# Reshaping an antibody Fv against a Lentilactobacillus protein

The target, a Lentilactobacillus protein co-occurring with transport systems (possibly one domain of it): MIRAYSNSVSTAIDEIGLVQLINKKIISLTVEYPLLDKLNYYLLENNYQIKDTSYTDKVTIAVAVSEQEVDKFLEDITNLLANQFKSSIGDTEIFEVDFEK

The starting antibody Fv: VH: DVQLQESGPSLVKPSQTLSLTCSVTGDSVTSDYWSWIRKFPGNRLEYMGYVSYKGKTYYNPSLKSRISITRDTSKNQYYLDLNSVTTEDTATYYCANPPSGYWGQGTLVTVSA VL: DIVLTQSPATLSVTPGNSVSLSCRASQSVNKLLHWYQQKSHESPRLLIKAASSLESGIPSRFSGSGSGTDFTLSINSVETEDFGMYFCQQMNQLPPTFGGGTKLEIK

Predicted starting complex, target first:
Amino acid sequence: MIRAYSNSVSTAIDEIGLVQLINKKIISLTVEYPLLDKLNYYLLENNYQIKDTSYTDKVTIAVAVSEQEVDKFLEDITNLLANQFKSSIGDTEIFEVDFEK
Amino acid sequence: DVQLQESGPSLVKPSQTLSLTCSVTGDSVTSDYWSWIRKFPGNRLEYMGYVSYKGKTYYNPSLKSRISITRDTSKNQYYLDLNSVTTEDTATYYCANPPSGYWGQGTLVTVSA
Amino acid sequence: DIVLTQSPATLSVTPGNSVSLSCRASQSVNKLLHWYQQKSHESPRLLIKAASSLESGIPSRFSGSGSGTDFTLSINSVETEDFGMYFCQQMNQLPPTFGGGTKLEIK
Repeated sequence: MIRAYSNSVSTAIDEIGLVQLINKKIISLTVEYPLLDKLNYYLLENNYQIKDTSYTDKVTIAVAVSEQEVDKFLEDITNLLANQFKSSIGDTEIFEVDFEK
Repeated sequence: DVQLQESGPSLVKPSQTLSLTCSVTGDSVTSDYWSWIRKFPGNRLEYMGYVSYKGKTYYNPSLKSRISITRDTSKNQYYLDLNSVTTEDTATYYCANPPSGYWGQGTLVTVSA
Repeated sequence: DIVLTQSPATLSVTPGNSVSLSCRASQSVNKLLHWYQQKSHESPRLLIKAASSLESGIPSRFSGSGSGTDFTLSINSVETEDFGMYFCQQMNQLPPTFGGGTKLEIK
């Protein structure tokens, strides 16, 4: 973890703010419009980051999910939507998140 | 067809608890997210909170110490309790699932001495 | 909280003319912005979901556009039943928040 532990390094980090880099998969979920609302609430309730949304005859939401959580995430979505969705697992992206003290 | 119906008192005294019931028909209270929303005089809307399909709750931080949302799955109802009300809580209260387009008819609750 | 600023507050229009209503967010809400109509003594009615998706049963003279922070609801050839309040709502971040509304009234 990036907690600086010399006095000079700690001071510089406090002034700049710490971030950490986390690898996340971009998971695309495609659902029919009646399911958009329930999916949206679920993502917000569980603090998932929505990267993008696209709209055709169906809705596709791109969600950033930590690599370790991908299998659990997809299992939870399957239960939430009674398997009424399609998914694709994209490439890993690097995200900056504020270091939690 | 999904229908939501609010019920409860229309007048509440300051410092008391405002308690409302939403009766849900056409869908199960355990199948979706169900919300309370209020509209103040002057047309300002405030999202108050929800109860989820698993019974988990969310409360707007502006109300967190005063608000409670519960449900009774056997009656297919969910409830709002708002504690320690003041005249500033006078509003029309809606039970709703807004993104799904389902709203109750609304009930005006007046808080006055 | 994400603040949604609707403008104008009141819009007077002669039936048959077209109008645009603005909703501006204090930070990006992607396309997770919904539009509601509320007529006097009625509950809100969902018009547009996700910035641009017209809800079933809503007349095609309504359309929505925008993403990020700037959103527009357009009504082509306003009809007398369209007068009332219009609200935007974001669902990108908890708490969901509403705009202050635009009143559409007859000129």

The site is mostly helical, spanning target Tyr33 to Asn46, with Tyr55, Lys72, Asp76 and Leu80 nearby. HC and LC mark the binder's heavy and light chains, each numbered sequentially; unmarked residues belong to the target. All structures and binding changes are computed predictions, not measurements.

## 1. HC Lys56 and LC Asn92

Problem: HC Lys56 rests against Glu45, and LC Asn92 grazes Leu44. Are HC Lys56 to Arg and LC Asn92 to Ser bad news for binding?

Solution: No, predicted binding rises, and this variant becomes the current lead. Both positions keep their contacts, while HC Asp32 now meets Lys38 and HC Pro98 meets Tyr41. That added packing may help, though neither substitution can be credited alone.

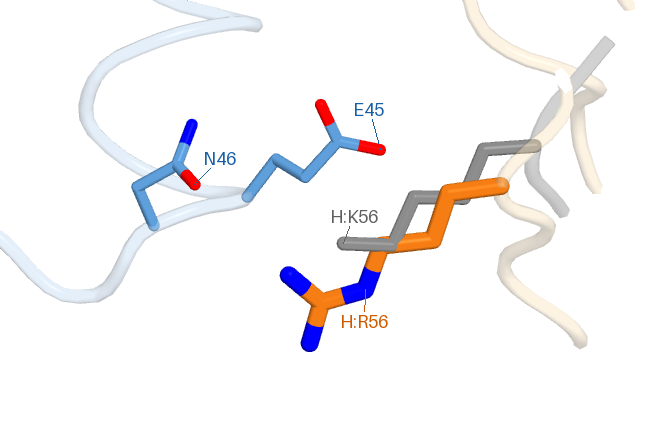
HC Lys56 to Arg beside Glu45 and Asn46, with the old side chain gray, the new one orange and target residues blue. Throughout, dashed lines are the polar contacts of just the one model drawn; the discussion ignores those that don't recur across predictions.

## 2. HC Tyr33 and HC Ser35

Problem: In CDR-H1, HC Tyr33 lies against Tyr41 and Tyr42 and hydrogen-bonds to Glu45; HC Ser35 brushes Tyr41. After HC Tyr33 to Asn and HC Ser35 to Arg, how well does the antibody bind?

Solution: Probably far less well. No reliable pose emerges, so lost aromatic packing and crowding by arginine are only possibilities.

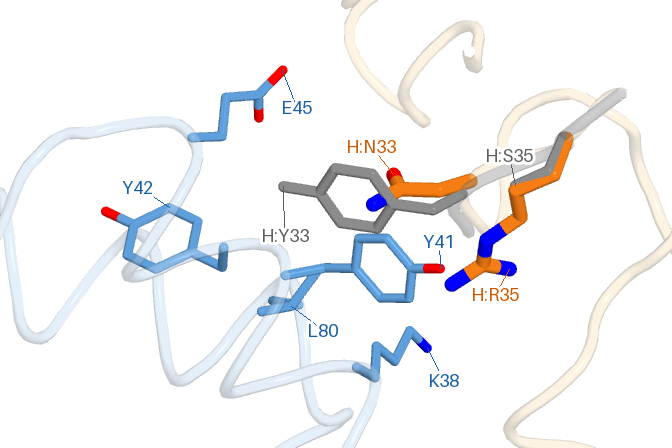
HC Tyr33 to Asn and HC Ser35 to Arg, overlaid on the earlier pose near Tyr41, Tyr42 and Glu45.

## 3. HC Tyr50 and LC Ser92

Problem: In CDR-H2, HC Tyr50 touches Tyr41 and hydrogen-bonds to Glu45; LC Ser92 skims Leu44. What is the impact of HC Tyr50 to Gln with LC Ser92 to Thr?

Solution: Predicted binding strength decreases. Threonine still skims Leu44, while glutamine keeps Tyr41 but loses Glu45, the likelier cost.

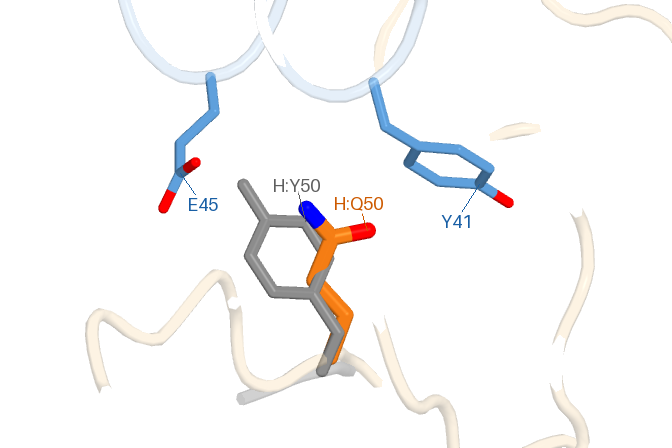
HC Tyr50 to Gln beside Tyr41 and Glu45.

## 4. HC Tyr53

Problem: HC Tyr53, in CDR-H2, leans on Tyr42 and Leu80. How does HC Tyr53 to Asp alter recognition?

Solution: Modelled recognition worsens sharply, leaving no dependable pose. A short, negative side chain plausibly suits neither hydrophobic Leu80 nor the nearby acids Glu45 and Asp76.

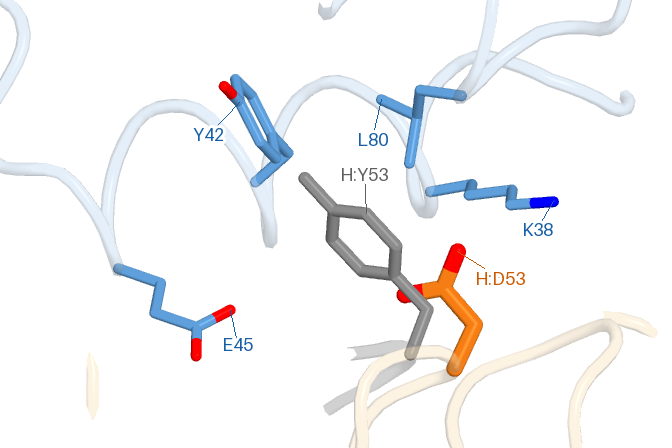
HC Tyr53 to Asp near Tyr42, Glu45 and Leu80.

## 5. HC Tyr33 and HC Tyr50

Problem: Both tyrosines contact Tyr41 and hydrogen-bond to Glu45. What would you expect from HC Tyr33 to Ala with HC Tyr50 to Asp?

Solution: Probably much weaker binding. The variant cannot be placed with confidence; presumably, removing two rings and adding an acid near Glu45 is too costly.

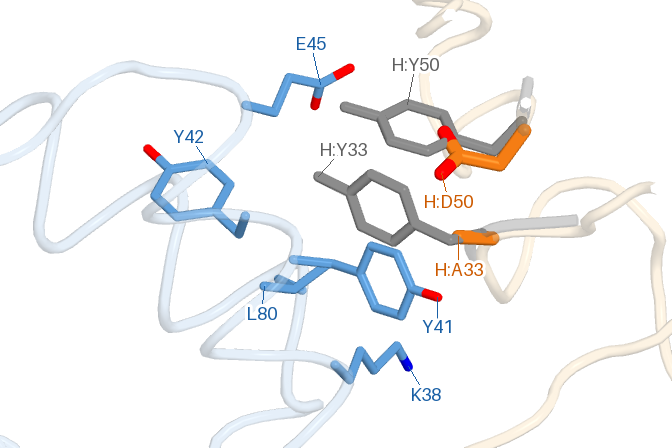
HC Tyr33 to Ala and HC Tyr50 to Asp, overlaid on the earlier pose near Tyr41 and Glu45.

## 6. HC Asp32

Problem: HC Asp32, in CDR-H1, sits against Lys38. Is HC Asp32 to Tyr bad news?

Solution: Yes, predicted binding suffers greatly. Tyrosine reaches Asp37 and Lys38, and HC Ser100 gains hydrogen bonds to Asp37. However, HC Tyr50 loses its bond to Glu45 and HC Pro98 leaves Tyr41. Those losses, plus removing a negative charge beside Lys38, may outweigh the gains.

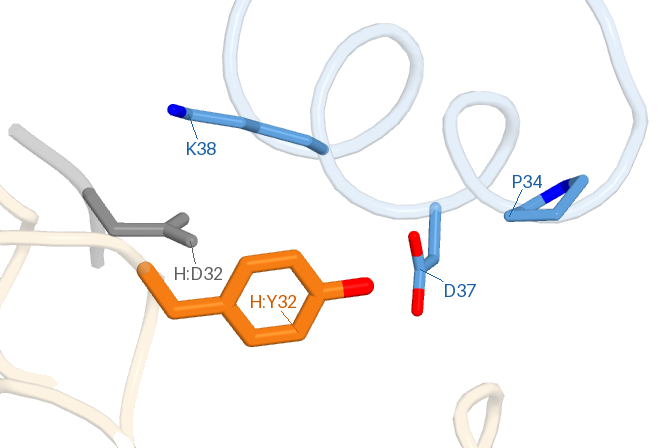
HC Asp32 to Tyr beside Pro34, Asp37 and Lys38.

## 7. LC Leu32

Problem: LC Leu32, in CDR-L1, touches Leu36. After LC Leu32 to Trp, how well does the antibody bind?

Solution: Probably far less well. Tryptophan reaches Leu36, Asn40, Ile50 and Ile61, but in CDR-H3, HC Pro98 loses Tyr41 and HC Pro99 loses Lys38. The bulky ring may shift the whole antibody, at a cost that new hydrogen bonds elsewhere cannot repay.

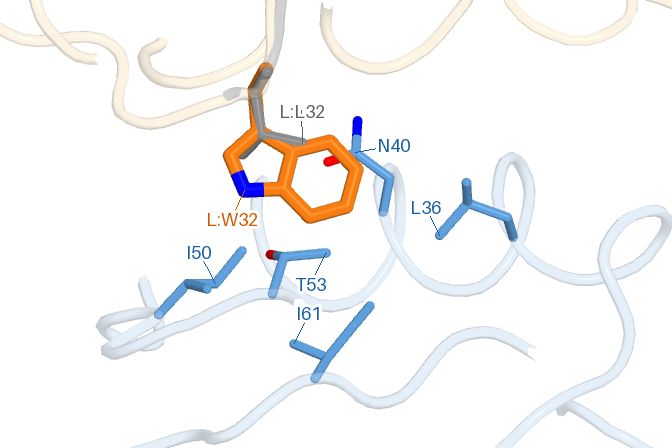
LC Leu32 to Trp near Leu36, Asn40, Ile50 and Ile61, with the old binder overlaid on the new pose.

## 8. HC Tyr50 and HC Pro98

Problem: Both residues contact Tyr41, and HC Tyr50 also bonds to Glu45. What is the impact of HC Tyr50 to Arg with HC Pro98 to Ser?

Solution: Computed binding strength falls steeply. Arginine forms a salt bridge with Glu45 but leaves Tyr41, which serine only grazes. Charge pairing apparently cannot replace the lost packing.

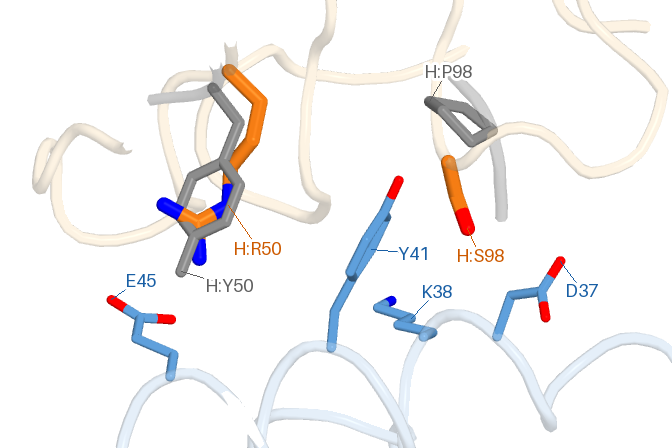
HC Tyr50 to Arg and HC Pro98 to Ser near Asp37, Tyr41 and Glu45.

## 9. HC Tyr50 and LC Leu32

Problem: HC Tyr50 spans Tyr41 and Glu45, while LC Leu32 meets Leu36. How do HC Tyr50 to Trp and LC Leu32 to Gly alter recognition?

Solution: Predicted recognition worsens. Tryptophan covers Tyr41, Leu44 and Glu45 without the old hydrogen bond, glycine makes no lasting contact, and both CDR-H3 prolines lose packing. Removing the leucine may be responsible, but this variant cannot separate the substitutions.

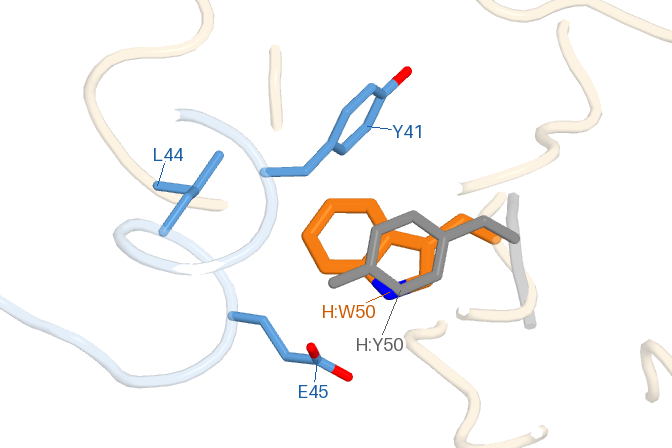
HC Tyr50 to Trp beside Tyr41, Leu44 and Glu45.

## 10. LC Ser53

Problem: LC Ser53, in CDR-L2, touches the target's Tyr33. What would you expect from LC Ser53 to Tyr?

Solution: Probably stronger binding, and this variant becomes the current lead. The partner is unchanged, but a ring likely offers that aromatic side chain more surface than serine does.

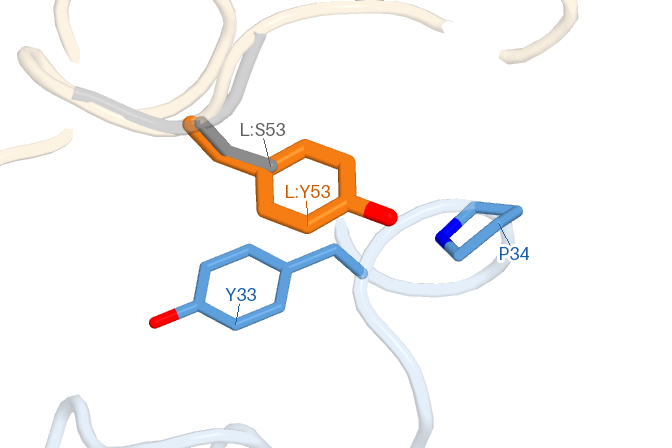
LC Ser53 to Tyr beside target Tyr33 and Pro34.

## 11. HC Tyr33

Problem: HC Tyr33 contacts Tyr41 and Tyr42 and bonds to Glu45. Is HC Tyr33 to Arg bad news?

Solution: Yes, modelled binding suffers badly. Arginine keeps Tyr41 and makes a salt bridge with Glu45, but loses Tyr42, while HC Tyr50 loses both its partners. The original ring seems to support its neighbour's contacts as well as its own.

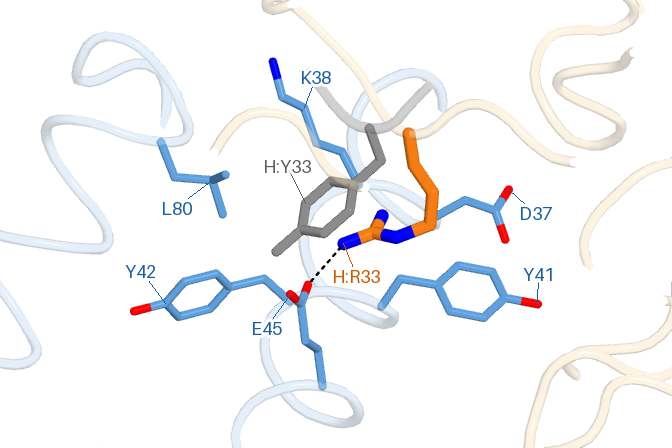
HC Tyr33 to Arg near Tyr41, Tyr42 and Glu45.

## 12. HC Tyr33 and HC Tyr50

Problem: Both rings meet Tyr41 and donate hydrogen bonds to Glu45. After HC Tyr33 to Glu and HC Tyr50 to His, how well does the antibody bind?

Solution: Probably much less well. Glutamate retains Tyr41 but brings negative charge close to Glu45, which histidine hardly reaches. Repulsion likely compounds the loss of both hydrogen bonds.

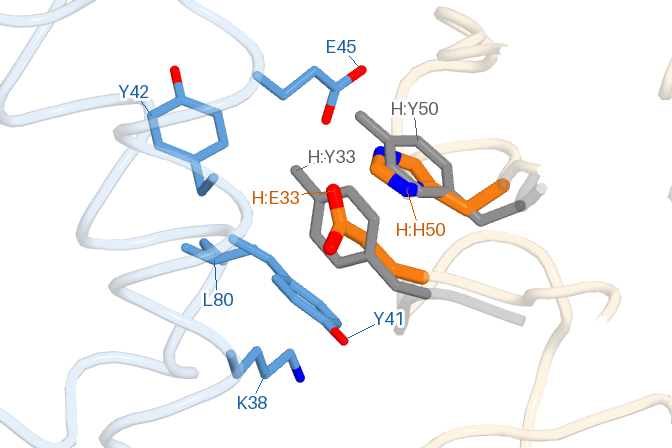
HC Tyr33 to Glu and HC Tyr50 to His near Tyr41, Tyr42 and Glu45.

## 13. HC Tyr33 and LC Met91

Problem: HC Tyr33 engages Tyr41, Tyr42 and Glu45. In CDR-L3, LC Met91 touches Tyr41, and its backbone hydrogen-bonds to Asn40. What is the impact of HC Tyr33 to Leu with LC Met91 to Leu?

Solution: Predicted binding strength decreases. LC Leu91 keeps both contacts and adds Asp37, whereas HC Leu33 holds only Tyr41, suggesting that the heavy-chain substitution is the liability.

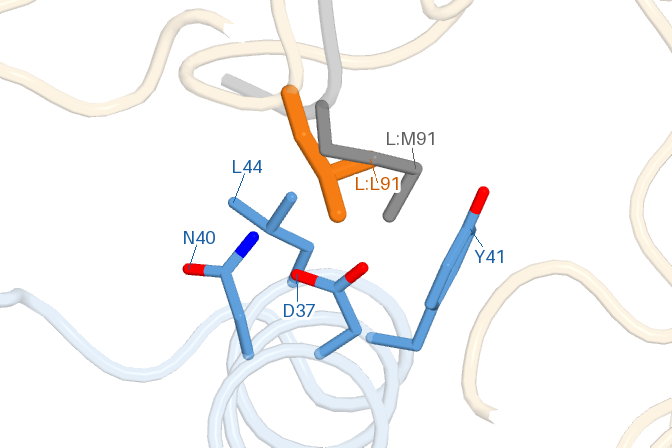
LC Met91 to Leu near Asp37, Asn40 and Tyr41.

## 14. HC Tyr50 and LC Met91

Problem: Both touch Tyr41, with HC Tyr50 bonding to Glu45 and LC Met91 to Asn40. How do HC Tyr50 to Trp and LC Met91 to Pro alter recognition?

Solution: Predicted recognition improves, making this variant the current lead. Proline preserves methionine's contacts and may stiffen the loop. Tryptophan lies against Glu45, HC Ser52 now supplies a hydrogen bond to that acid, and LC Leu32 gains Asn40. This rearrangement may explain the gain, which belongs to the pair.

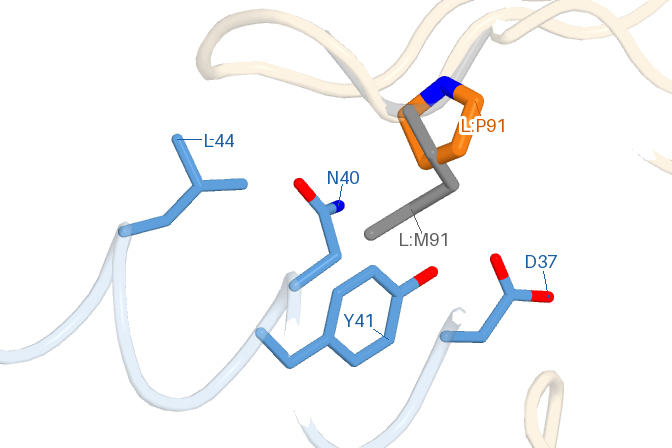
LC Met91 to Pro near Asn40, Tyr41 and Leu44.

## 15. HC Tyr53

Problem: HC Tyr53 rests on Tyr42 and Leu80. What would you expect from HC Tyr53 to Arg?

Solution: Probably little change in binding, and the current lead stands. Arginine loses Tyr42 but keeps Leu80. Its length and positive charge may suit this acid-flanked patch better than aspartate does.

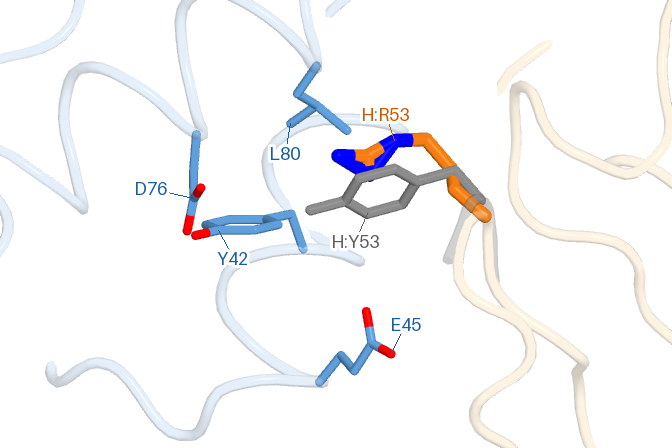
HC Tyr53 to Arg near Tyr42, Asp76 and Leu80.

## What this target wants

The best design carries HC Tyr50 to Trp, HC Lys56 to Arg, LC Ser53 to Tyr, LC Met91 to Pro and LC Asn92 to Ser. Its interface is confidently modelled, and it is predicted to bind far better than the start.

Its sequence: VH: DVQLQESGPSLVKPSQTLSLTCSVTGDSVTSDYWSWIRKFPGNRLEYMGWVSYKGRTYYNPSLKSRISITRDTSKNQYYLDLNSVTTEDTATYYCANPPSGYWGQGTLVTVSA VL: DIVLTQSPATLSVTPGNSVSLSCRASQSVNKLLHWYQQKSHESPRLLIKAASYLESGIPSRFSGSGSGTDFTLSINSVETEDFGMYFCQQPSQLPPTFGGGTKLEIK

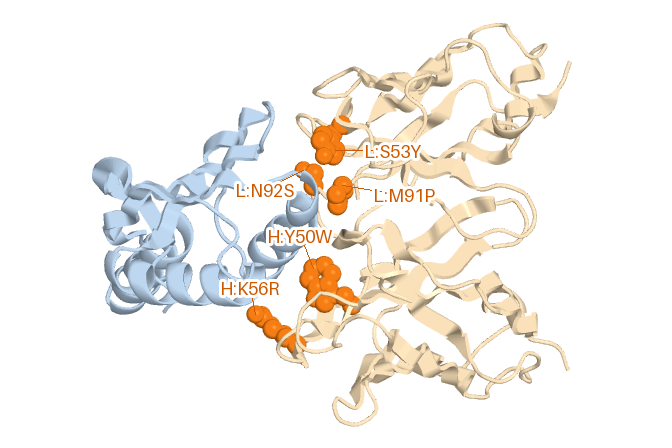
The final complex, with the target pale blue, the binder pale orange and substituted side chains as orange spheres.

The predictions favor aromatic packing around Tyr41, Tyr42 and Glu45, with neutral hydrogen-bond donors for Glu45. That means tyrosine at HC 33 and a large ring at HC 50, either tyrosine or, alongside LC Pro91, tryptophan. They also favor HC Asp32 beside Lys38, the CDR-H3 prolines against the helix, a medium-sized leucine at LC 32, and LC Tyr53 against target Tyr33. HC 53 accepts tyrosine or arginine, both long enough to reach Leu80.

The predictions discourage acids near Glu45, extra bulk at HC 32 or LC 32, and trading the central rings for salt bridges.